Mutations in a minibinder against Regulator of G protein signaling 10

The starting design is a 72-residue minibinder that rests its first and fourth helices against the target, Regulator of G protein signaling 10.

Target sequence: MFNRAVSRLSRKRPPSEINDSEGHPSSSHQTLKGTSKWATSLESLLEDPEGVKRFREFLKKEFSEENVLFWLACEEFKKTQGKKQMQEKAKEIYMTFLSSKASSQVNVEGQSRLSETILETPHPLMFQKLQDQIFNLMKYDSYSRFLKSDIFLNHKKCEEQEENSAEAQTAAKRASRIYNT

Starting design: SLYELLLRFVERVEPYMKSSSEDKRILYEMLKSGNADIEEIEELLRKILRGSSKRNREWIMKKFRKIVEENQ

Backbone model:
């Protein structure tokens, strides 16, 4: 049960509470990879670059790719340093996703006063309430359809094929050693 | 095709359509025919969306126009 903050930092390897004893208990060592991890939660899907790529493809087909693009832009915005650079990126996000004339407008509420915040007191979490709205929209609407989509299911089949081929190659290699000795 | 894209779009935004089932049926028939006038489809969709909030209606109609512009 990792919280969202730990999920967002998994790529940077936060300091471990325990550095030892990794990989020893066989009964609890199941690593979720690929589509199995994506099916665990939307949080897990969005932590994986391949997952994001496939989810974007799906959302584009459903006319809602702007939702994940906005979410990603907000995540990147949180890393911005310096008031001037933050103002520039915040204006870009606003004009792309939030303005009434935005080319990729997301359907969110409560964006009043963002223009004032951009000019006066920009901060890394200024989009957080809107980002949470979009996350929840994707979580309770698009995500379940993604897990039933051809994009997801075809990728899962490819993963299973690769695993089966690796197992078959290992078995064939072991059997070949017996006959060639 | 444009009509296949618009049909998929209308299906995705159907939860916002609180108008009569007759207008929705006509909208789907126009889209499935593949030869209805796009402006008439737009007008009917806008009529159907009068039952939803102004925000949702404007957001949906903007996406409708973007689909038409990008695929013509």
């Amino acid at each position: 049960m990792f919280n969202r903050a730990v999920s967002r930092l998994s790529r940077k390897r936060p300091p471990s509470e325990i550095n030892d004893s990794e990989g020893h208990p066989s009964s609890s060592h199941q690593t979720l990879k690929g589509t199995s991890k994506w099916a665990t939660s939307l949080e897990s899907l969005l932590e994986d670059p391949e997952g994001v790529k496939r989810f974007r493809e799906f959302l584009k087909k459903e006319f809602s790719e702007e939702n994940v693009l906005f979410w990603l832009a907000c995540e990147e915005f949180k890393k911005t340093q310096g008031k001037k650079q933050m103002q520039e990126k915040a204006k870009e996000i606003y004009m792309t996703f939030l303005s009434s004339k935005a080319s990729s407008q997301v359907n969110v509420e409560g964006q009043s006063r963002l223009s004032e915040t951009i000019l006066e007191t920009p901060h890394p979490l200024m989009f957080q309430k809107l980002q949470d709205q979009i996350f929840n929209l994707m979580k309770y609407d698009s995500y379940s359809r993604f897990l039933k989509s051809d994009i997801f299911l075809n990728h899962k089949k490819c993963e299973e094929q690769e695993e089966n081929s690796a197992e078959a190659q290992t078995a064939a290699k072991r059997a070949s050693r017996i006959y060639n000795t | 095709s444009l009509y296949e894209l618009l049909l998929r779009f209308v299906e995705r935004v159907e939860p916002y359509m609180k108008s009569s089932s007759e207008d929705k049926r006509i909208l789907y028939e126009m889209l499935k025919s593949g030869n209805a006038d796009i402006e008439e489809i737009e007008e009917l969709l806008r009529k159907i969306l009068r039952g939803s909030s102004k925000r949702n209606r404007e957001w949906i109609m903007k996406k409708f126009r973007k689909i038409v512009e990008e695929n013509q």

Binder residues L5, R8, F9, K63 and I67 gather around target F63. Binder R12 forms salt bridges with target E62 and D141, as binder K63 does with target E66. Along helix 4, R55, N56, W59, K62 and K66 follow the target loop from S100 to E109. All structures and binding effects here are computational judgments of a modelled interface, not measurements.

1. The combination L5->M, R12->H and R55->M is predicted to be severely damaging relative to the starting design. Originally, L5 lies against target F63, R12 pairs with target E62 and D141, and R55 meets target E109. The mutant cannot be placed reliably, so its contacts are unknown, though removing positive charges beside acidic residues is a plausible cost.

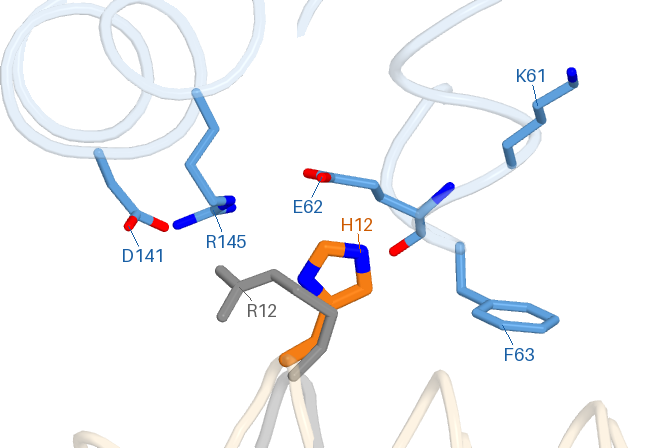
Binder R12->H near target E62, D141 and R145, with the old side chain gray, the new one orange and target residues blue. Each close-up shows one of several predicted models, with close polar atoms joined by dashes; the text follows the consensus of the predictions, so the two can differ.

2. Together, E40->D, N56->D and E69->A are predicted to be tolerated, without displacing the starting design. Binder positions 40 and 69 have no lasting contact with the target in either form. Aspartate, similar in shape to asparagine, preserves the hydrogen bond from position 56 to target N107.

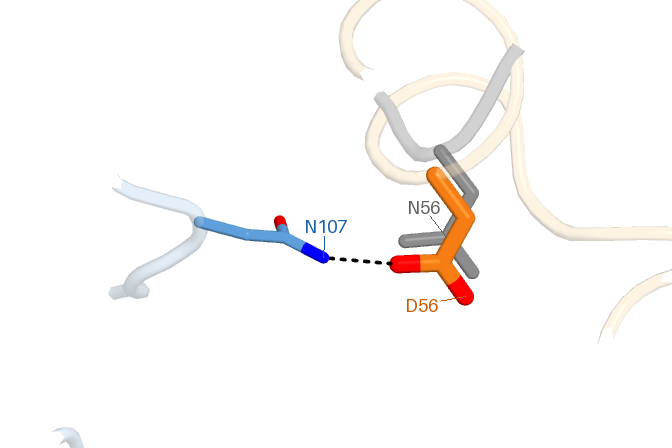
Binder N56->D beside target N107.

3. With R12->K and W59->S, the design is expected to be a much weaker binder. No dependable bound arrangement emerges. Lysine retains the charge that faces target E62 and D141, but serine cannot reproduce the large indole of W59, which covers target N107 and hydrogen-bonds to the backbone of target Q105. Either mutation could be responsible.

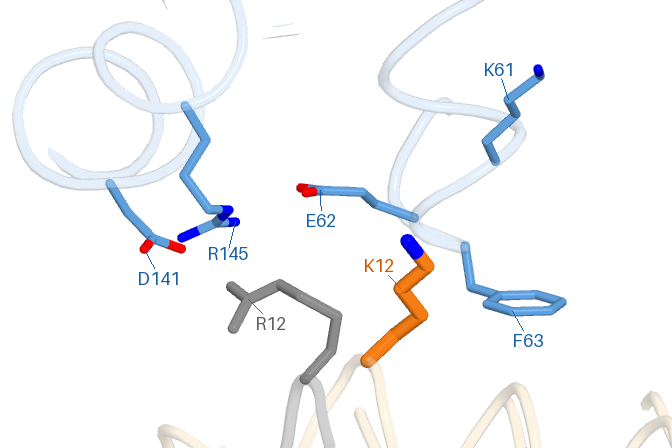
Binder R12->K near target E62, D141 and R145.

4. Pairing R55->N with W59->S is predicted to be damaging. The original side chains lie against target E109 and N107, whereas their shorter replacements only graze the loop. The hydrogen bond to the target Q105 backbone disappears, and binder K63 stops packing against target F63. This loop seems to favor side chains with reach and bulk.

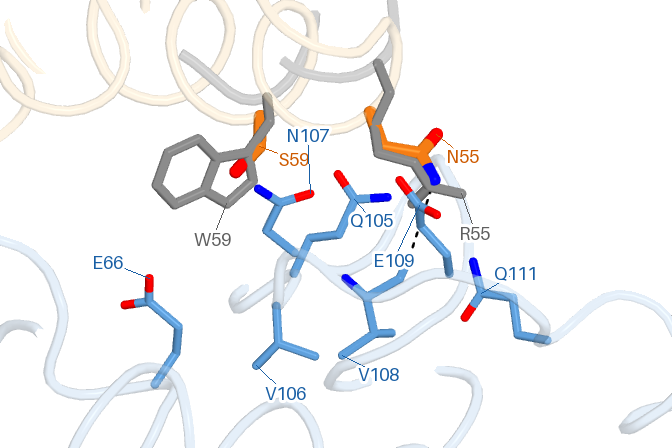
Binder R55->N and W59->S along target Q105 to E109.

5. A design carrying R12->H, R55->H and I67->M is expected to be a far weaker binder. Its placement is too uncertain to tell whether methionine takes over the contact of I67 with target F63. Histidine is shorter than arginine and mostly neutral, which may suit target E62, D141 and E109 poorly.

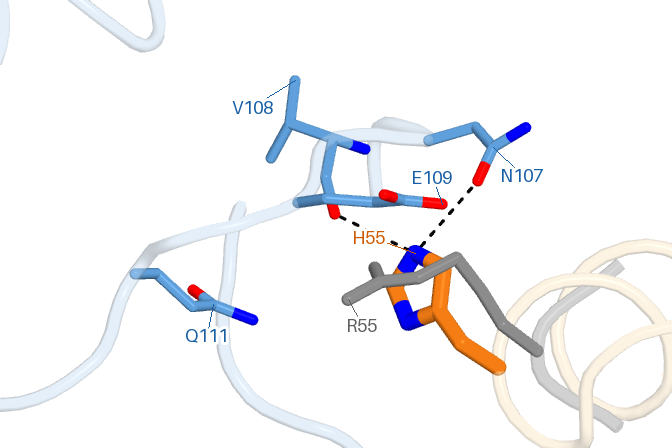
Binder R55->H near target N107, V108 and E109.

6. The mutations L5->I, P15->R and N56->S are predicted to be advantageous, and this design becomes the current lead. Isoleucine maintains the packing against target F63, and serine the hydrogen bond to target N107. Unlike the proline, R15 brushes target L137 and D141, while binder R55 gains contact with target V108. Replacing proline may also steady helix 1, but the contributions cannot be separated.

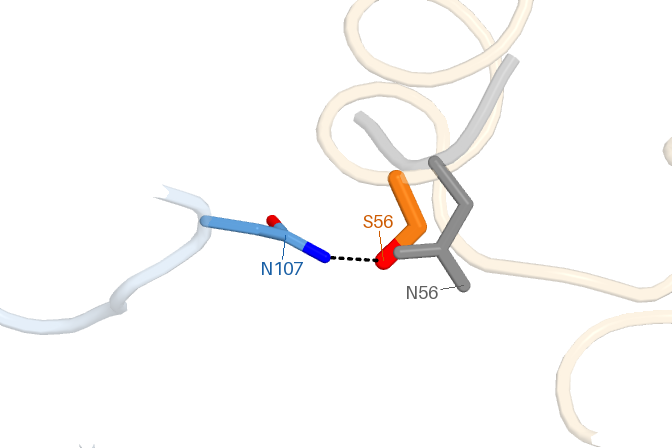
Binder N56->S beside target N107.

7. Adding D37->S and K47->R is predicted to be tolerated, with no clear gain, and neither is kept. These binder positions, in a loop and in helix 3 respectively, make no persistent target contact before or after.

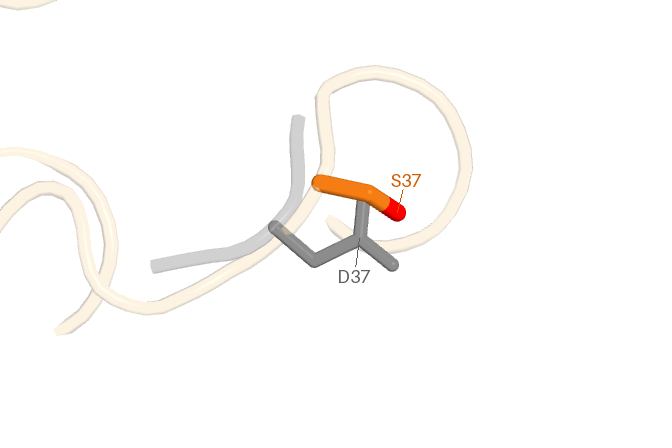
Binder D37->S, with no target residue near enough to draw.

8. With F9->L, Y16->A and W59->H, the design is expected to be a weaker binder than the current lead. L9 still meets target F63, but A16 loses the tyrosine's light touch on target N107. H59 sits against target V106 and N107 without tryptophan's bond to the target Q105 backbone. Binder R55 trades its hold on target V108 for a hydrogen bond to N107 and a salt bridge with E109, apparently too little to compensate.

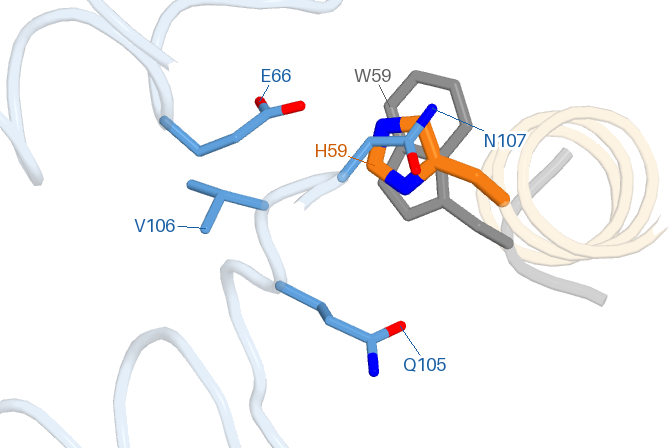
Binder W59->H near target Q105, V106 and N107.

9. Introducing R8->F, F9->Y and S56->H is predicted to be highly damaging. In the current lead, R8 and F9 flank target F63, and S56 bonds to target N107. The new rings might crowd these sites, but without a trustworthy model of the complex this remains a guess.

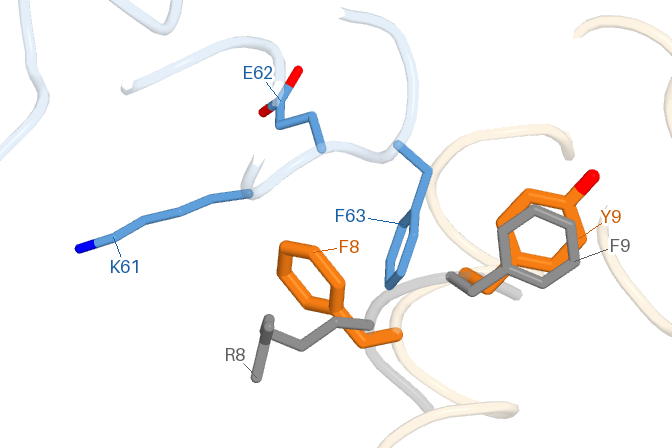
Binder R8->F and F9->Y beside target K61, E62 and F63.

10. The design with Y16->D and R55->M is expected to be a much weaker binder. Binder position 16 loses its faint contact with target N107. R55 lies along target V108 and E109 and hydrogen-bonds to the V108 backbone, whereas methionine merely skims the loop, plausibly because its side chain has neither a charge nor a hydrogen-bond donor.

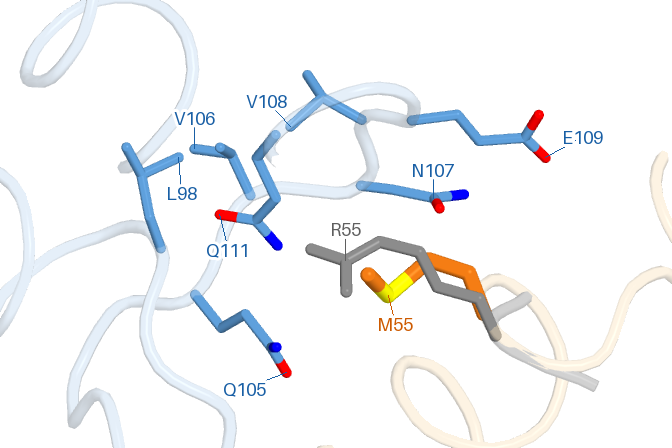
Binder R55->M near target Q105, N107, V108 and E109.

11. Combining R12->T with K63->R is predicted to be very damaging. T12 still contacts target E62, though without a complementary charge. Binder R63 retains the salt bridge with target E66 and the bond to the target F63 backbone, but loses lysine's packing against F63. The missing charge, the lost packing or both may account for the result.

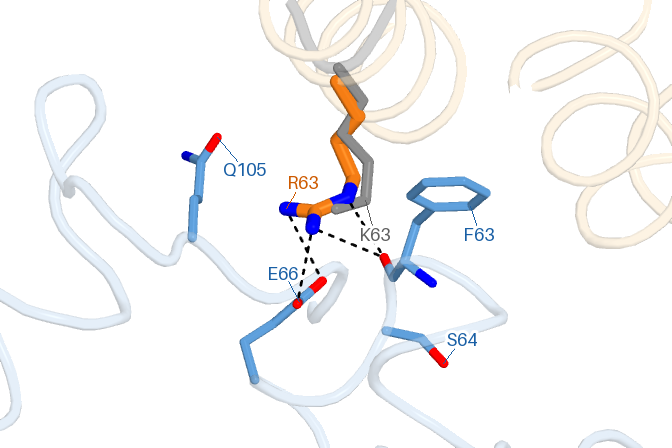
Binder K63->R beside target F63 and E66.

12. R12->P with R55->A is expected to give a far weaker binder. P12 stays against target E62 and binder R15 settles onto target L137, but A55 gives up the arginine's contacts with target V108 and E109. Proline may also distort helix 1, since it lacks a backbone hydrogen-bond donor.

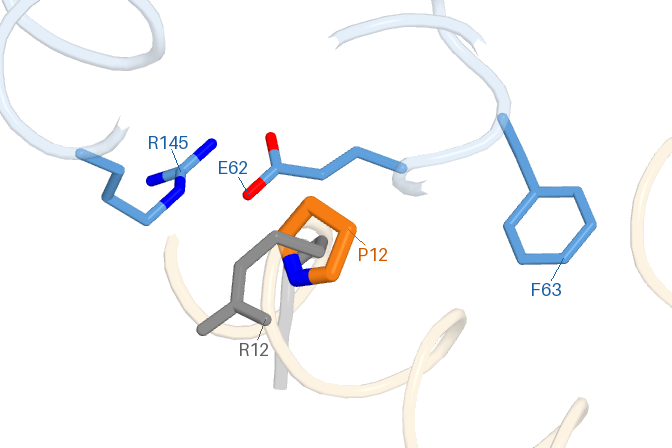
Binder R12->P near target E62, F63 and R145.

13. The pair S52->L and S56->D is predicted to be damaging. Binder loop position 52 remains without steady target contact. D56 keeps the bond to target N107 and adds contact with target F2, while binder R55 exchanges packing against target V108 for polar links to N107 and E109. These contacts do not clearly explain the decline, and aspartate is tolerated in place of asparagine in design 2.

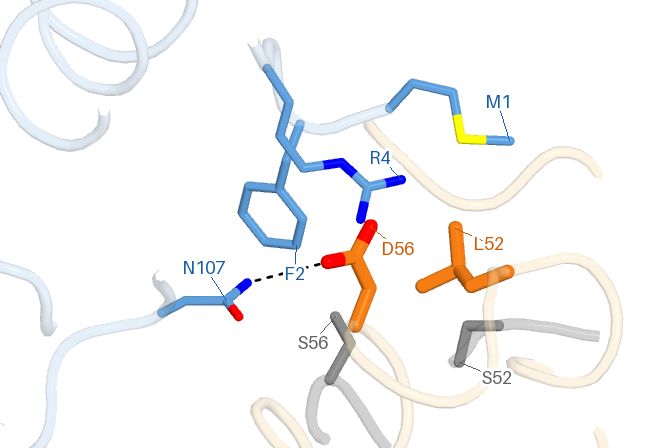
Binder S56->D and S52->L with target M1, F2, R4 and N107.

14. With I26->R and I60->V, the design is expected to be a stronger binder and becomes the current lead. Neither position, in binder helices 2 and 4 respectively, steadily touches the target before or after. The contacts offer no explanation, though an effect on the binder's own fold is possible.

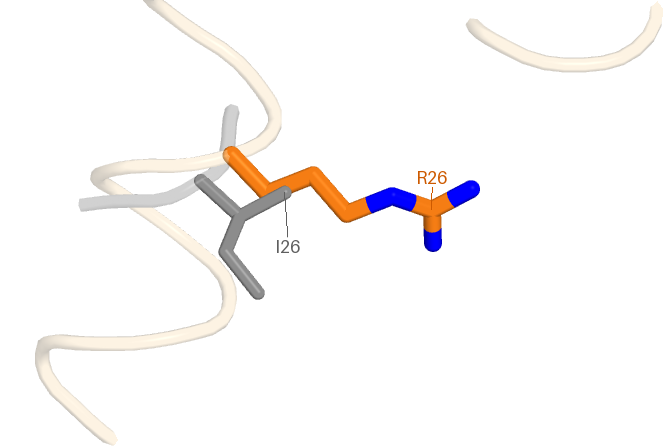
Binder I26->R, with no target residue close enough to show.

15. The set I48->A, E58->D and I67->V is predicted to be advantageous, and all three join the current lead. Binder positions 48 and 58, in helices 3 and 4, make no lasting target contact. The smaller valine rests against target F63 as isoleucine does, so the source of the gain is unclear.

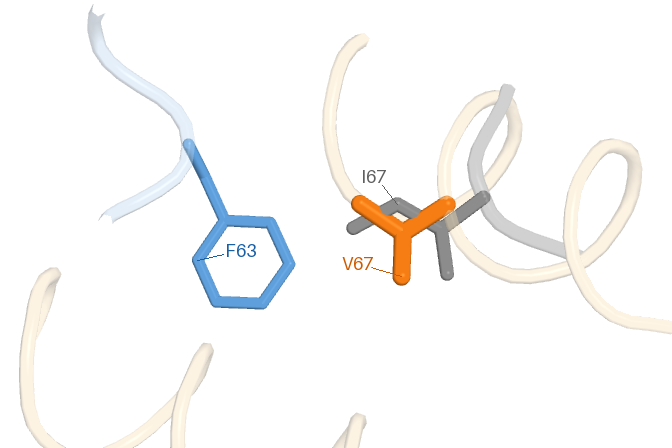
Binder I67->V beside target F63.

16. Applying F9->M, Y16->S and R55->F is predicted to be severely damaging. M9 still meets target F63. In the current lead Y16 hydrogen-bonds to target N107, which the short serine scarcely reaches. F55 lies against target Q105 and N107 instead of E109, and binder K62 loses its bond to the target A102 backbone. A looser polar grip on the loop is a likely cause.

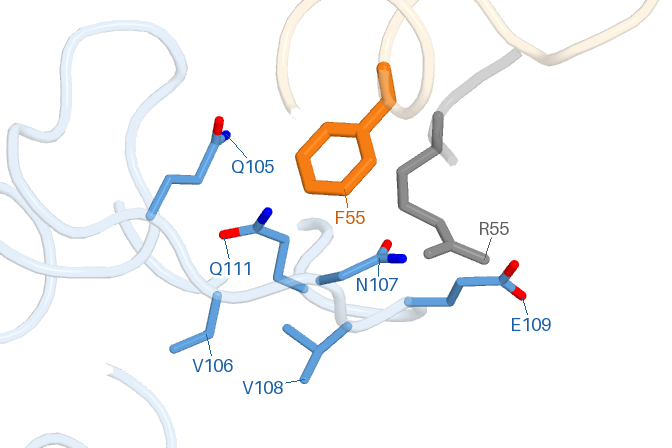
Binder R55->F near target Q105, N107 and E109.

17. The design bearing R12->Y, R55->K and W59->H is expected to be a much weaker binder. Y12 contacts target E62 and F63 in place of E62 and R145, while K55 keeps target E109 and adds a bond to the V108 backbone. H59 again lacks the bond to the target Q105 backbone, and binder Y16 loses its bond to target N107. These losses, with the charge removed at position 12, may outweigh the new contacts.

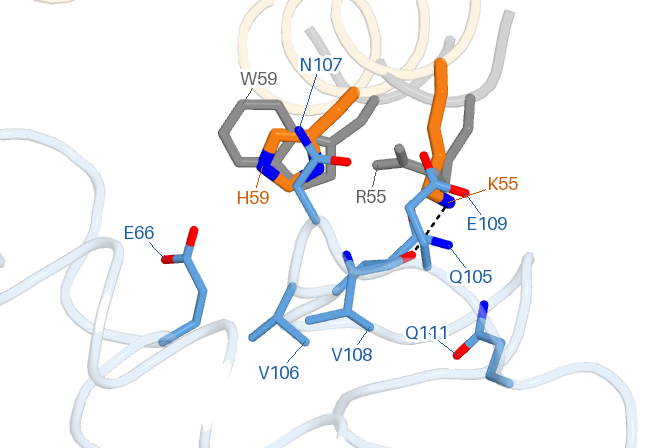
Binder W59->H and R55->K along target Q105 to E109.

18. S21->E and E69->A are predicted to be tolerated, leaving the current lead in place. The positions lie in binder helices 2 and 4 and form no stable target contact with either side chain, consistent with the lack of change.

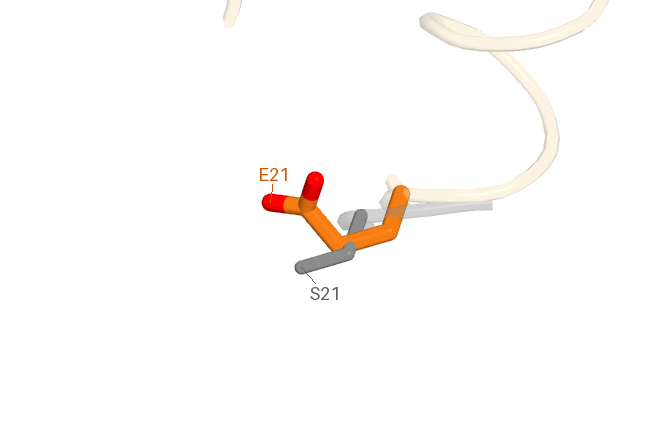
Binder S21->E, with no target residue within drawing range.

The best design overall is design 15, which carries L5->I, P15->R, I26->R, I48->A, N56->S, E58->D, I60->V and I67->V. It is expected to be a far stronger binder than the starting design, and its interface is modelled with confidence.

Final design: SLYEILLRFVERVERYMKSSSEDKRRLYEMLKSGNADIEEIEELLRKALRGSSKRSRDWVMKKFRKVVEENQ

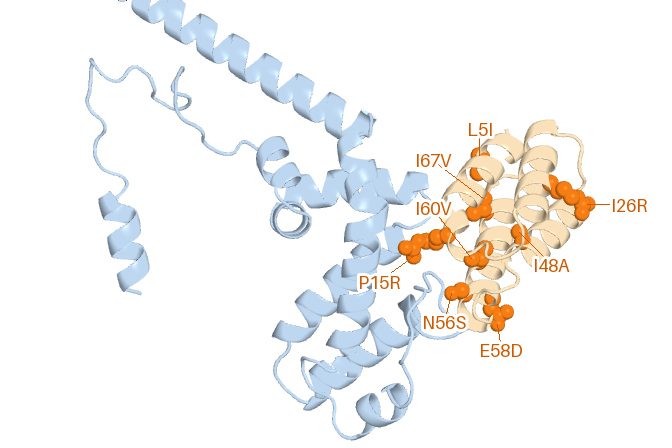
The final complex, with the target pale blue, the binder pale orange and side chains that differ from the start as orange spheres.

The predictions favor a binder that surrounds target F63 with nonpolar surface, supplied here by I5, F9, V67 and the long side chains of R8 and K63. Lysine at binder position 63 combines that packing with a salt bridge to target E66. Arginine appears preferred at binder position 12, beside target E62, despite the nearby positive charge of target R145.

Along the target's S100 to E109 loop, the predictions favor reach and hydrogen bonding. Binder W59, K62 and K66 bond to the loop's backbone, Y16 and a small polar residue at position 56 engage target N107, and R55 lies against target E109.

The main thing to avoid is replacing binder F9, R12, Y16, R55 or W59. Every design that does so is predicted to bind more weakly, even with similar side chains, although none of these mutations is tested alone. There is more freedom away from the interface and in conservative mutations at binder positions 5 and 67 to isoleucine and valine, respectively.